# Changing a minibinder against a GpW family protein

The target is a GpW family protein, or possibly one domain of it. Its binding site is a mostly helical surface where a few nonpolar side chains lie among charged and polar ones.

Target sequence: MSTTTEDAATLRGYVKALNKAIARGARSVTLGGQTIIYNTTESLMKARNDMQAQLAAVERAASSQKVSRQNYAVYGGRDY

Starting minibinder, 89 residues: SMRSIILSAAANFREILAFHEGESVARAGRDAFVSAVFDARDGKISKSEMRRRILRAVNRALGKPSSNAEDYLDGHIDVLEEDGVPFSQ

A model of the two together, with the target as the first chain:
């Protein structure tokens, strides 16, 4: 079982491991101490793209929370 | 051999780029990869300059920045280092 996926640093590490596996032409990768074997190089690239999307979503949620806390009391929600 | 390692990585990088970005971008990326990696191995340029040159060629051929190319290139550089290719920082 891999570790949870909510930590951006963990997700960045997973994407890096997947990119190295892709660069080596491998069909296996170790994520969080678990070795995962993919049927095809395409499924490996798809897994990498899914992980990158999850990372982007985590980073977007963190940024959105900061912006909404900081800005709306002062200017009534115009440009910020 | 180290030459064979580098040429195999370049062919793999080209195939990944062709899958995502098309043949024209892939060819530009492969050509820049070969030239820059050999120069960096020979100590003529730093690892950072090698990376910059390859990405510049890919982005120029694509007509915009490519974040996927950065990640895949960094994976290839890591693999080359693990395989014994010496790069200056």

The binder uses helices 1 and 4 to meet the target's nonpolar Ile22, Ala23 and Met45, basic Lys16, Lys20, Arg24 and Arg48, and acidic Glu42. All structures, and all effects on binding, are computed rather than measured. Each step is made on and compared with the parent sequence, the best design so far.

## 1. What does His76Trp do?

Predicted binding is much weaker. In the parent sequence, His76 of helix 4 rests against the target's Ala23, whereas the variant cannot be placed reliably. Tryptophan is probably too large for a spot so close to the target's backbone, and histidine stays.

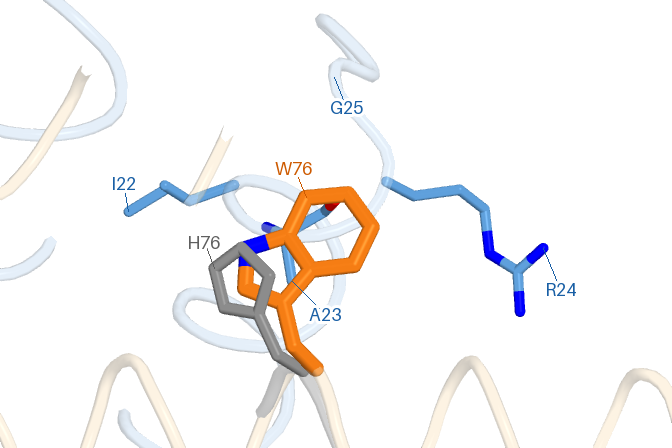
His76Trp overlaid on the parent pose, with the old side chain gray, the new one orange and target residues Ile22 to Gly25 blue. Throughout, dashed lines are the polar contacts of just the one model drawn; only those that persist from model to model count as bonds in the text.

## 2. How does Val79Arg fare?

It is computed to be unfavorable and is dropped. Val79, on helix 4, lies against the target's Lys20, Ala23 and Arg24. No dependable pose emerges with arginine, whose charge may be repelled by those two basic residues.

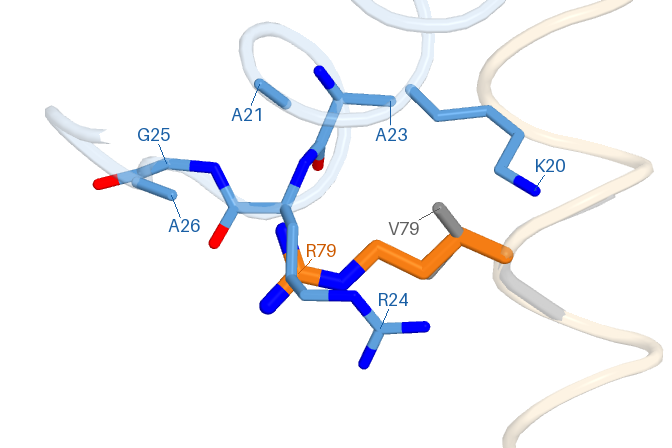
Val79Arg laid onto the parent pose, near target Lys20, Ala23 and Arg24.

## 3. What comes of His20Tyr/Asp71His/His76Leu?

The trio is inferior by the score and is not kept. It removes Asp71's salt bridge from helix 4 to the target's Arg48 and replaces the ring on target Ala23, while His20 of helix 1 only grazes target Met45 and Asn49. With the variant's placement uncertain, no single change can be blamed.

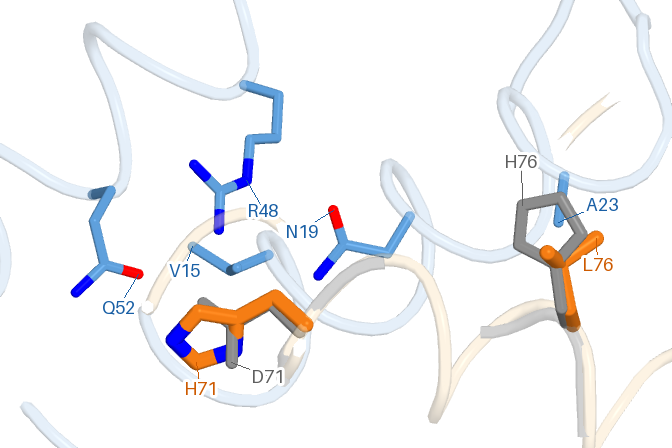
Asp71His and His76Leu on the parent pose, with target Ala23, Arg48 and Gln52.

## 4. What is the effect of Asn12His/Asp78Glu/Glu82Phe?

The set is expected to reduce affinity greatly, so the parent sequence stands. Asn12 of helix 1 hydrogen-bonds to the backbone of target Ile22 and Ala23. On helix 4, Asp78 forms a salt bridge with target Lys16, and Glu82 with target Lys20 and Arg24. The variant has no trustworthy pose, and the loss of Glu82's charge is one plausible cause.

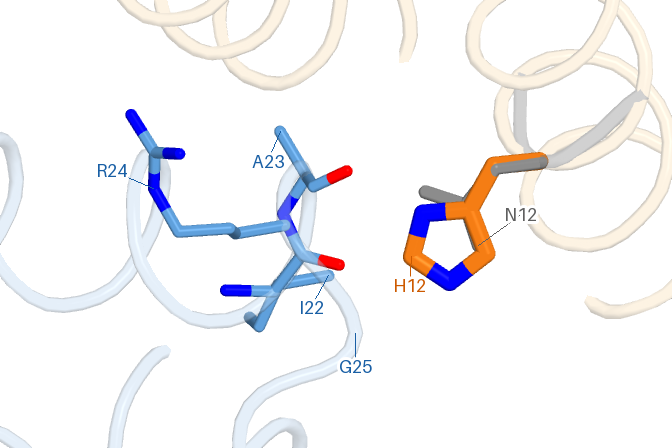
Asn12His superimposed on the parent pose, beside target Ile22 to Gly25.

## 5. How does Asn12Phe/His76Ile/Val79Tyr compare?

By the score it is far inferior, and it is discarded. All three original residues touch the target's Ala23. Phenylalanine's side chain cannot make Asn12's hydrogen bonds, and two new rings may crowd this patch, though there is no reliable model to confirm it.

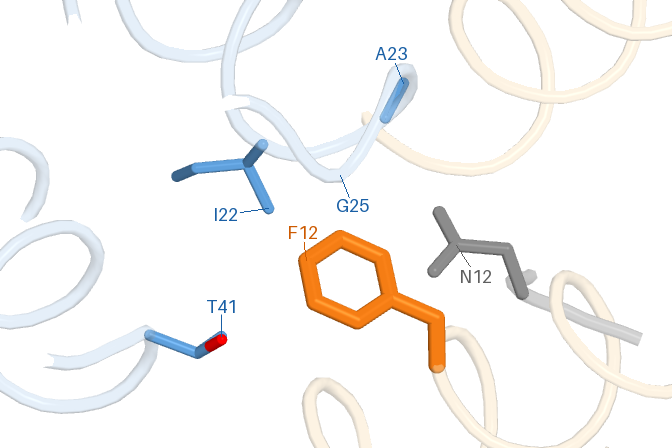
Asn12Phe with target Ile22, Ala23, Gly25 and Thr41.

## 6. What happens with Ile16Met/His20Lys/Asp71Tyr?

Weaker binding is predicted, and none of these is retained. Ile16 of helix 1 makes a nonpolar contact with the target's Ile22, and binder His20 is peripheral. The new contacts are unresolved, but a more flexible side chain at 16 or the missing salt bridge from 71 could contribute.

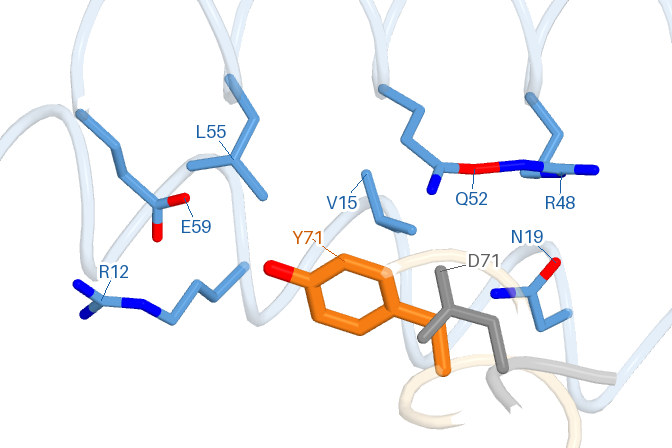
Asp71Tyr among target Val15, Asn19, Arg48 and Gln52.

## 7. Does Val79Ala make a difference?

The change is expected to reduce affinity, so valine remains. Alanine gives no convincing pose and presumably fills too little of the space beside the target's Lys20, Ala23 and Arg24. Together with step 2, this suggests a preference for a mid-sized nonpolar group.

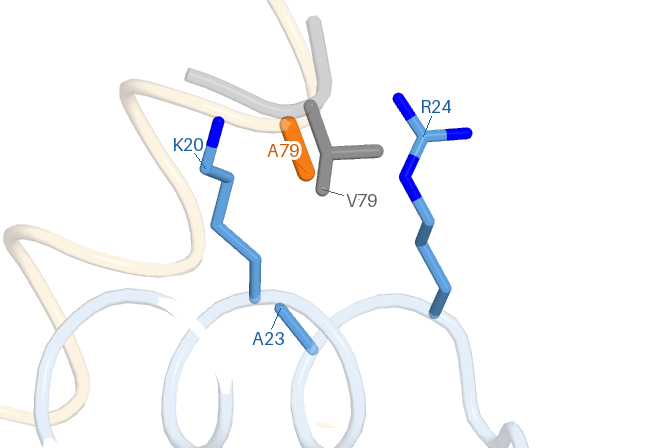
Val79Ala facing target Lys20, Ala23 and Arg24.

## 8. Where does Phe19Lys lead?

It is computed to be favorable and enters the parent sequence. Phe19 of helix 1 lies against the target's Glu42 and Met45. Lysine keeps both contacts, adds target Thr41 and forms a salt bridge with Glu42. It likely suits this mixed patch by offering a hydrocarbon stem for packing and a positive tip for the acid.

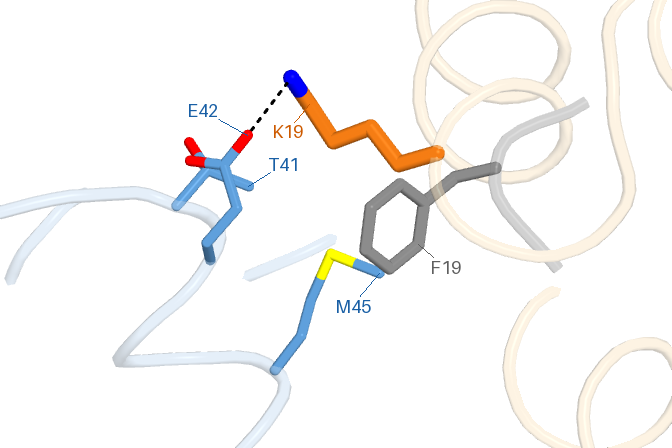
Phe19Lys with target Thr41, Glu42 and Met45.

## 9. What does Asp78Glu/Val79Trp bring?

Predicted binding is far weaker, and the pair is rejected. In the current parent sequence, both binder residues lean on the target's Lys20, and Val79 also meets target Ala23 and Arg24. The variant cannot be positioned with confidence. Since glutamate preserves the charge, tryptophan's bulk is the likelier cause, although it is not tested alone.

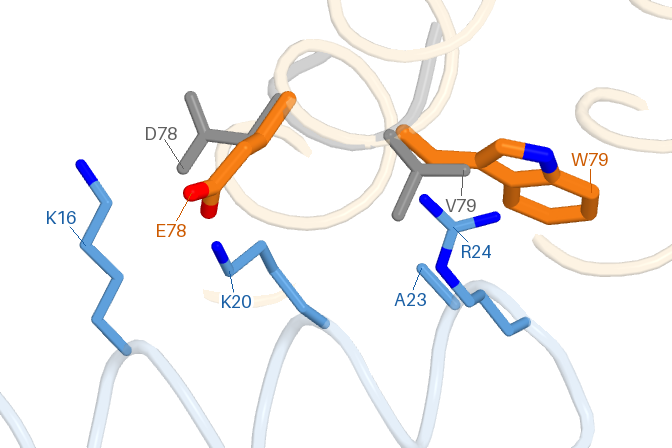
Asp78Glu and Val79Trp on the parent pose, with target Lys16, Lys20, Ala23 and Arg24.

## 10. How does Lys19Leu/Tyr72Gln/Gly75Asp turn out?

It is computed to be strongly unfavorable and is set aside. Leucine cannot pair with the target's Glu42, and glutamine removes the helix 4 ring that covers target Ile22 and Arg48. Binder Gly75 skims target Asn19, Lys20 and Ala23, perhaps leaving little room for a side chain. No firm pose distinguishes these explanations.

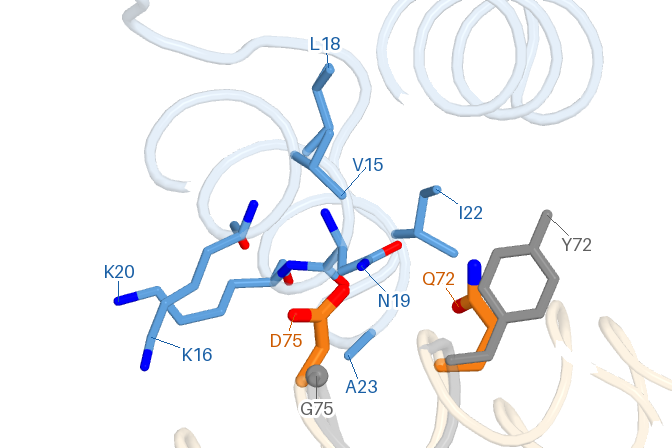
Tyr72Gln and Gly75Asp overlaid on the parent pose, near target Asn19, Lys20, Ile22 and Ala23.

## 11. What about Ile16Thr/Asp78Phe?

A large reduction in affinity is expected, leaving the parent sequence as it is. Binder Ile16 now touches both Ile22 and Met45 of the target, and Asp78 sits against target Lys20. The variant's binding mode is unclear, but threonine offers less nonpolar surface and phenylalanine removes an acid from a basic neighborhood.

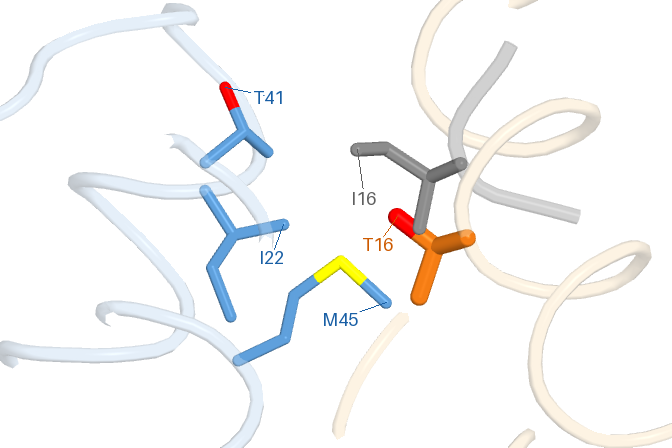
Ile16Thr beside target Ile22, Thr41 and Met45.

## 12. What follows from Asp71Asn/Asp78Ser/Asp83Glu?

This variant is inferior by the score and goes no further. It neutralizes the acids facing the target's Arg48 and Lys20, and lengthens Asp83 of helix 4, which pairs with target Arg24. Altered charge or reach may matter, but no dependable structure shows which.

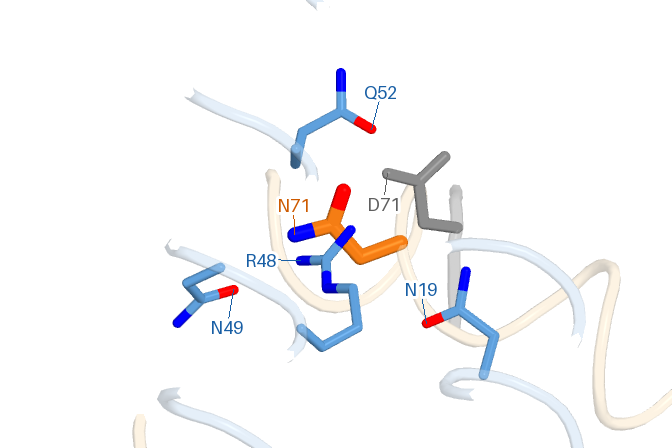
Asp71Asn on the parent pose, with target Asn19, Arg48, Asn49 and Gln52.

## 13. How does His20Glu/Asp71Gln/Phe87Leu fare?

Predicted binding is much stronger, and all three changes are carried forward. Where binder His20 only brushes the target's Met45, Glu20 hydrogen-bonds to target Asn49. Gln71 exchanges the salt bridge for hydrogen bonds to target Asn19, Arg48 and Gln52. Loop position 87 makes no stable target contact before or after, and binder Asp78 loses its contact with target Lys20.

The wider hydrogen-bond network plausibly explains the gain, with glutamine perhaps reaching partners that the shorter asparagine cannot. However, none of the changes is isolated.

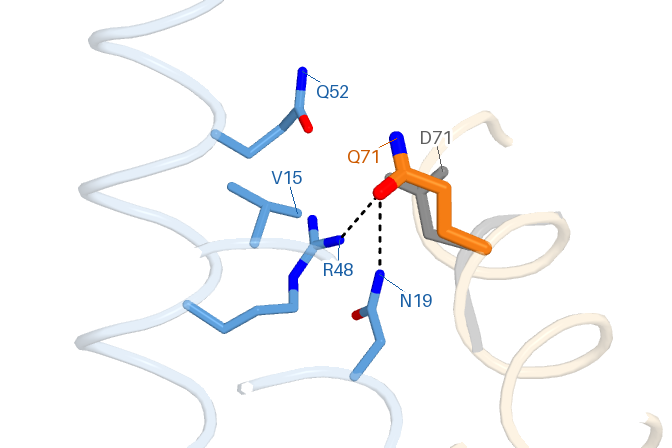
Asp71Gln with target Val15, Asn19, Arg48 and Gln52.

## 14. What does His76Phe/Val79Glu do?

The pair is computed to be highly unfavorable and is not adopted. Both original residues lie against the target's Ala23, and Val79 also against target Arg24. Although an acid might seem suited to that arginine, no reliable pose results. Close fit may count for more here than charge.

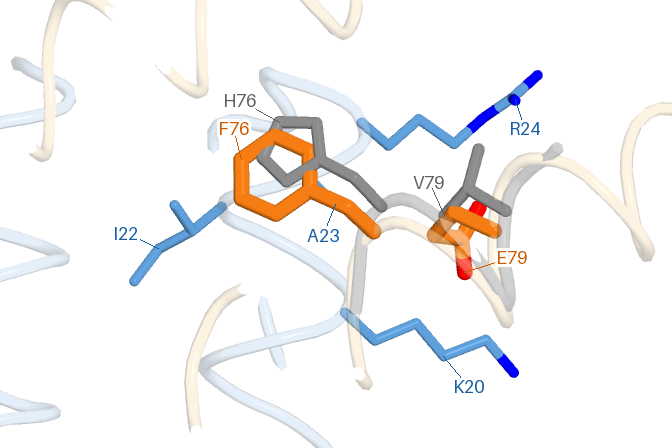
His76Phe and Val79Glu near target Lys20, Ile22, Ala23 and Arg24.

## 15. What is the effect of Glu15Asp/Glu21Leu?

These helix 1 changes are together expected to enhance affinity, and both join the parent sequence. Binder Glu15 has only a glancing contact with the target's Thr41, while Asp15 and both residues at 21 make no lasting target contact. The contacts do not explain the gain.

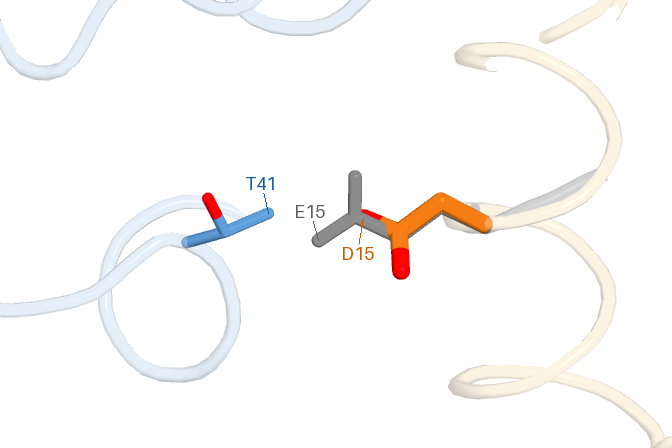
Glu15Asp and target Thr41.

## 16. How does Ser67Glu/Asn68Gln compare?

Predicted binding is weaker, so both changes are dropped. Asn68 of helix 4 hydrogen-bonds to the target's Arg48, whereas Gln68 merely grazes target Arg48 and Asn49. Binder Tyr72 also loses its contact with target Met45, and position 67 has no persistent contact either way. The longer amide may be poorly placed for the hydrogen bond.

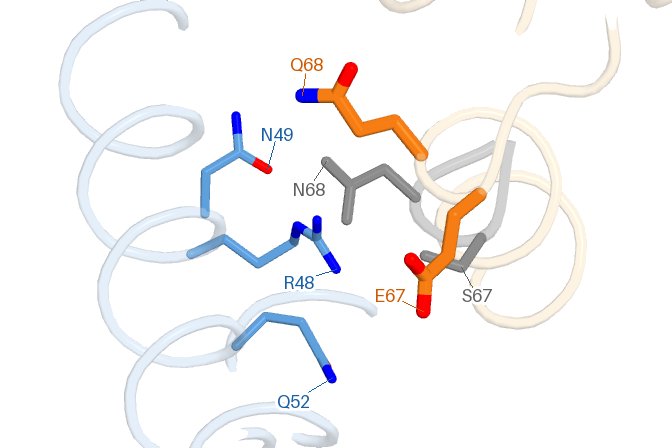
Ser67Glu and Asn68Gln with target Arg48, Asn49 and Gln52.

## Which design comes out best?

The best design carries Glu15Asp/Phe19Lys/His20Glu/Glu21Leu/Asp71Gln/Phe87Leu. It is far superior to the start by the score, and its interface is predicted with confidence.

Final sequence: SMRSIILSAAANFRDILAKELGESVARAGRDAFVSAVFDARDGKISKSEMRRRILRAVNRALGKPSSNAEQYLDGHIDVLEEDGVPLSQ

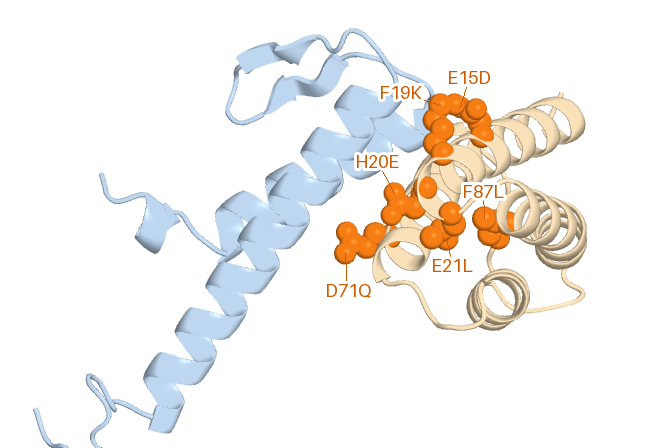
The final complex, with the target pale blue, the binder pale orange and side chains that differ from the start as orange spheres.

## What does this target want from a binder?

Around the target's Ile22, Ala23 and Met45, the predictions favor a close fit. The binder supplies a small amide at Asn12 for backbone hydrogen bonds, branched nonpolar groups at Ile16 and Val79, and rings at Tyr72 and His76. Lysine is preferred to phenylalanine at binder position 19, although the final model retains its packing without the salt bridge.

Toward the target's Asn19, Arg48, Asn49 and Gln52, they favor hydrogen-bonding side chains of suitable length, here the binder's Glu20, Asn68, Gln71 and Tyr72. Acids at binder positions 82 and 83 complement the basic patch of target Lys20 and Arg24.

The clearest things to avoid are tryptophan at binder position 76 and arginine or alanine at 79, each computed to be unfavorable alone. Every combination that alters position 12, 16, 68, 72, 76, 78 or 79 is also disfavored, though the share of each change is unknown.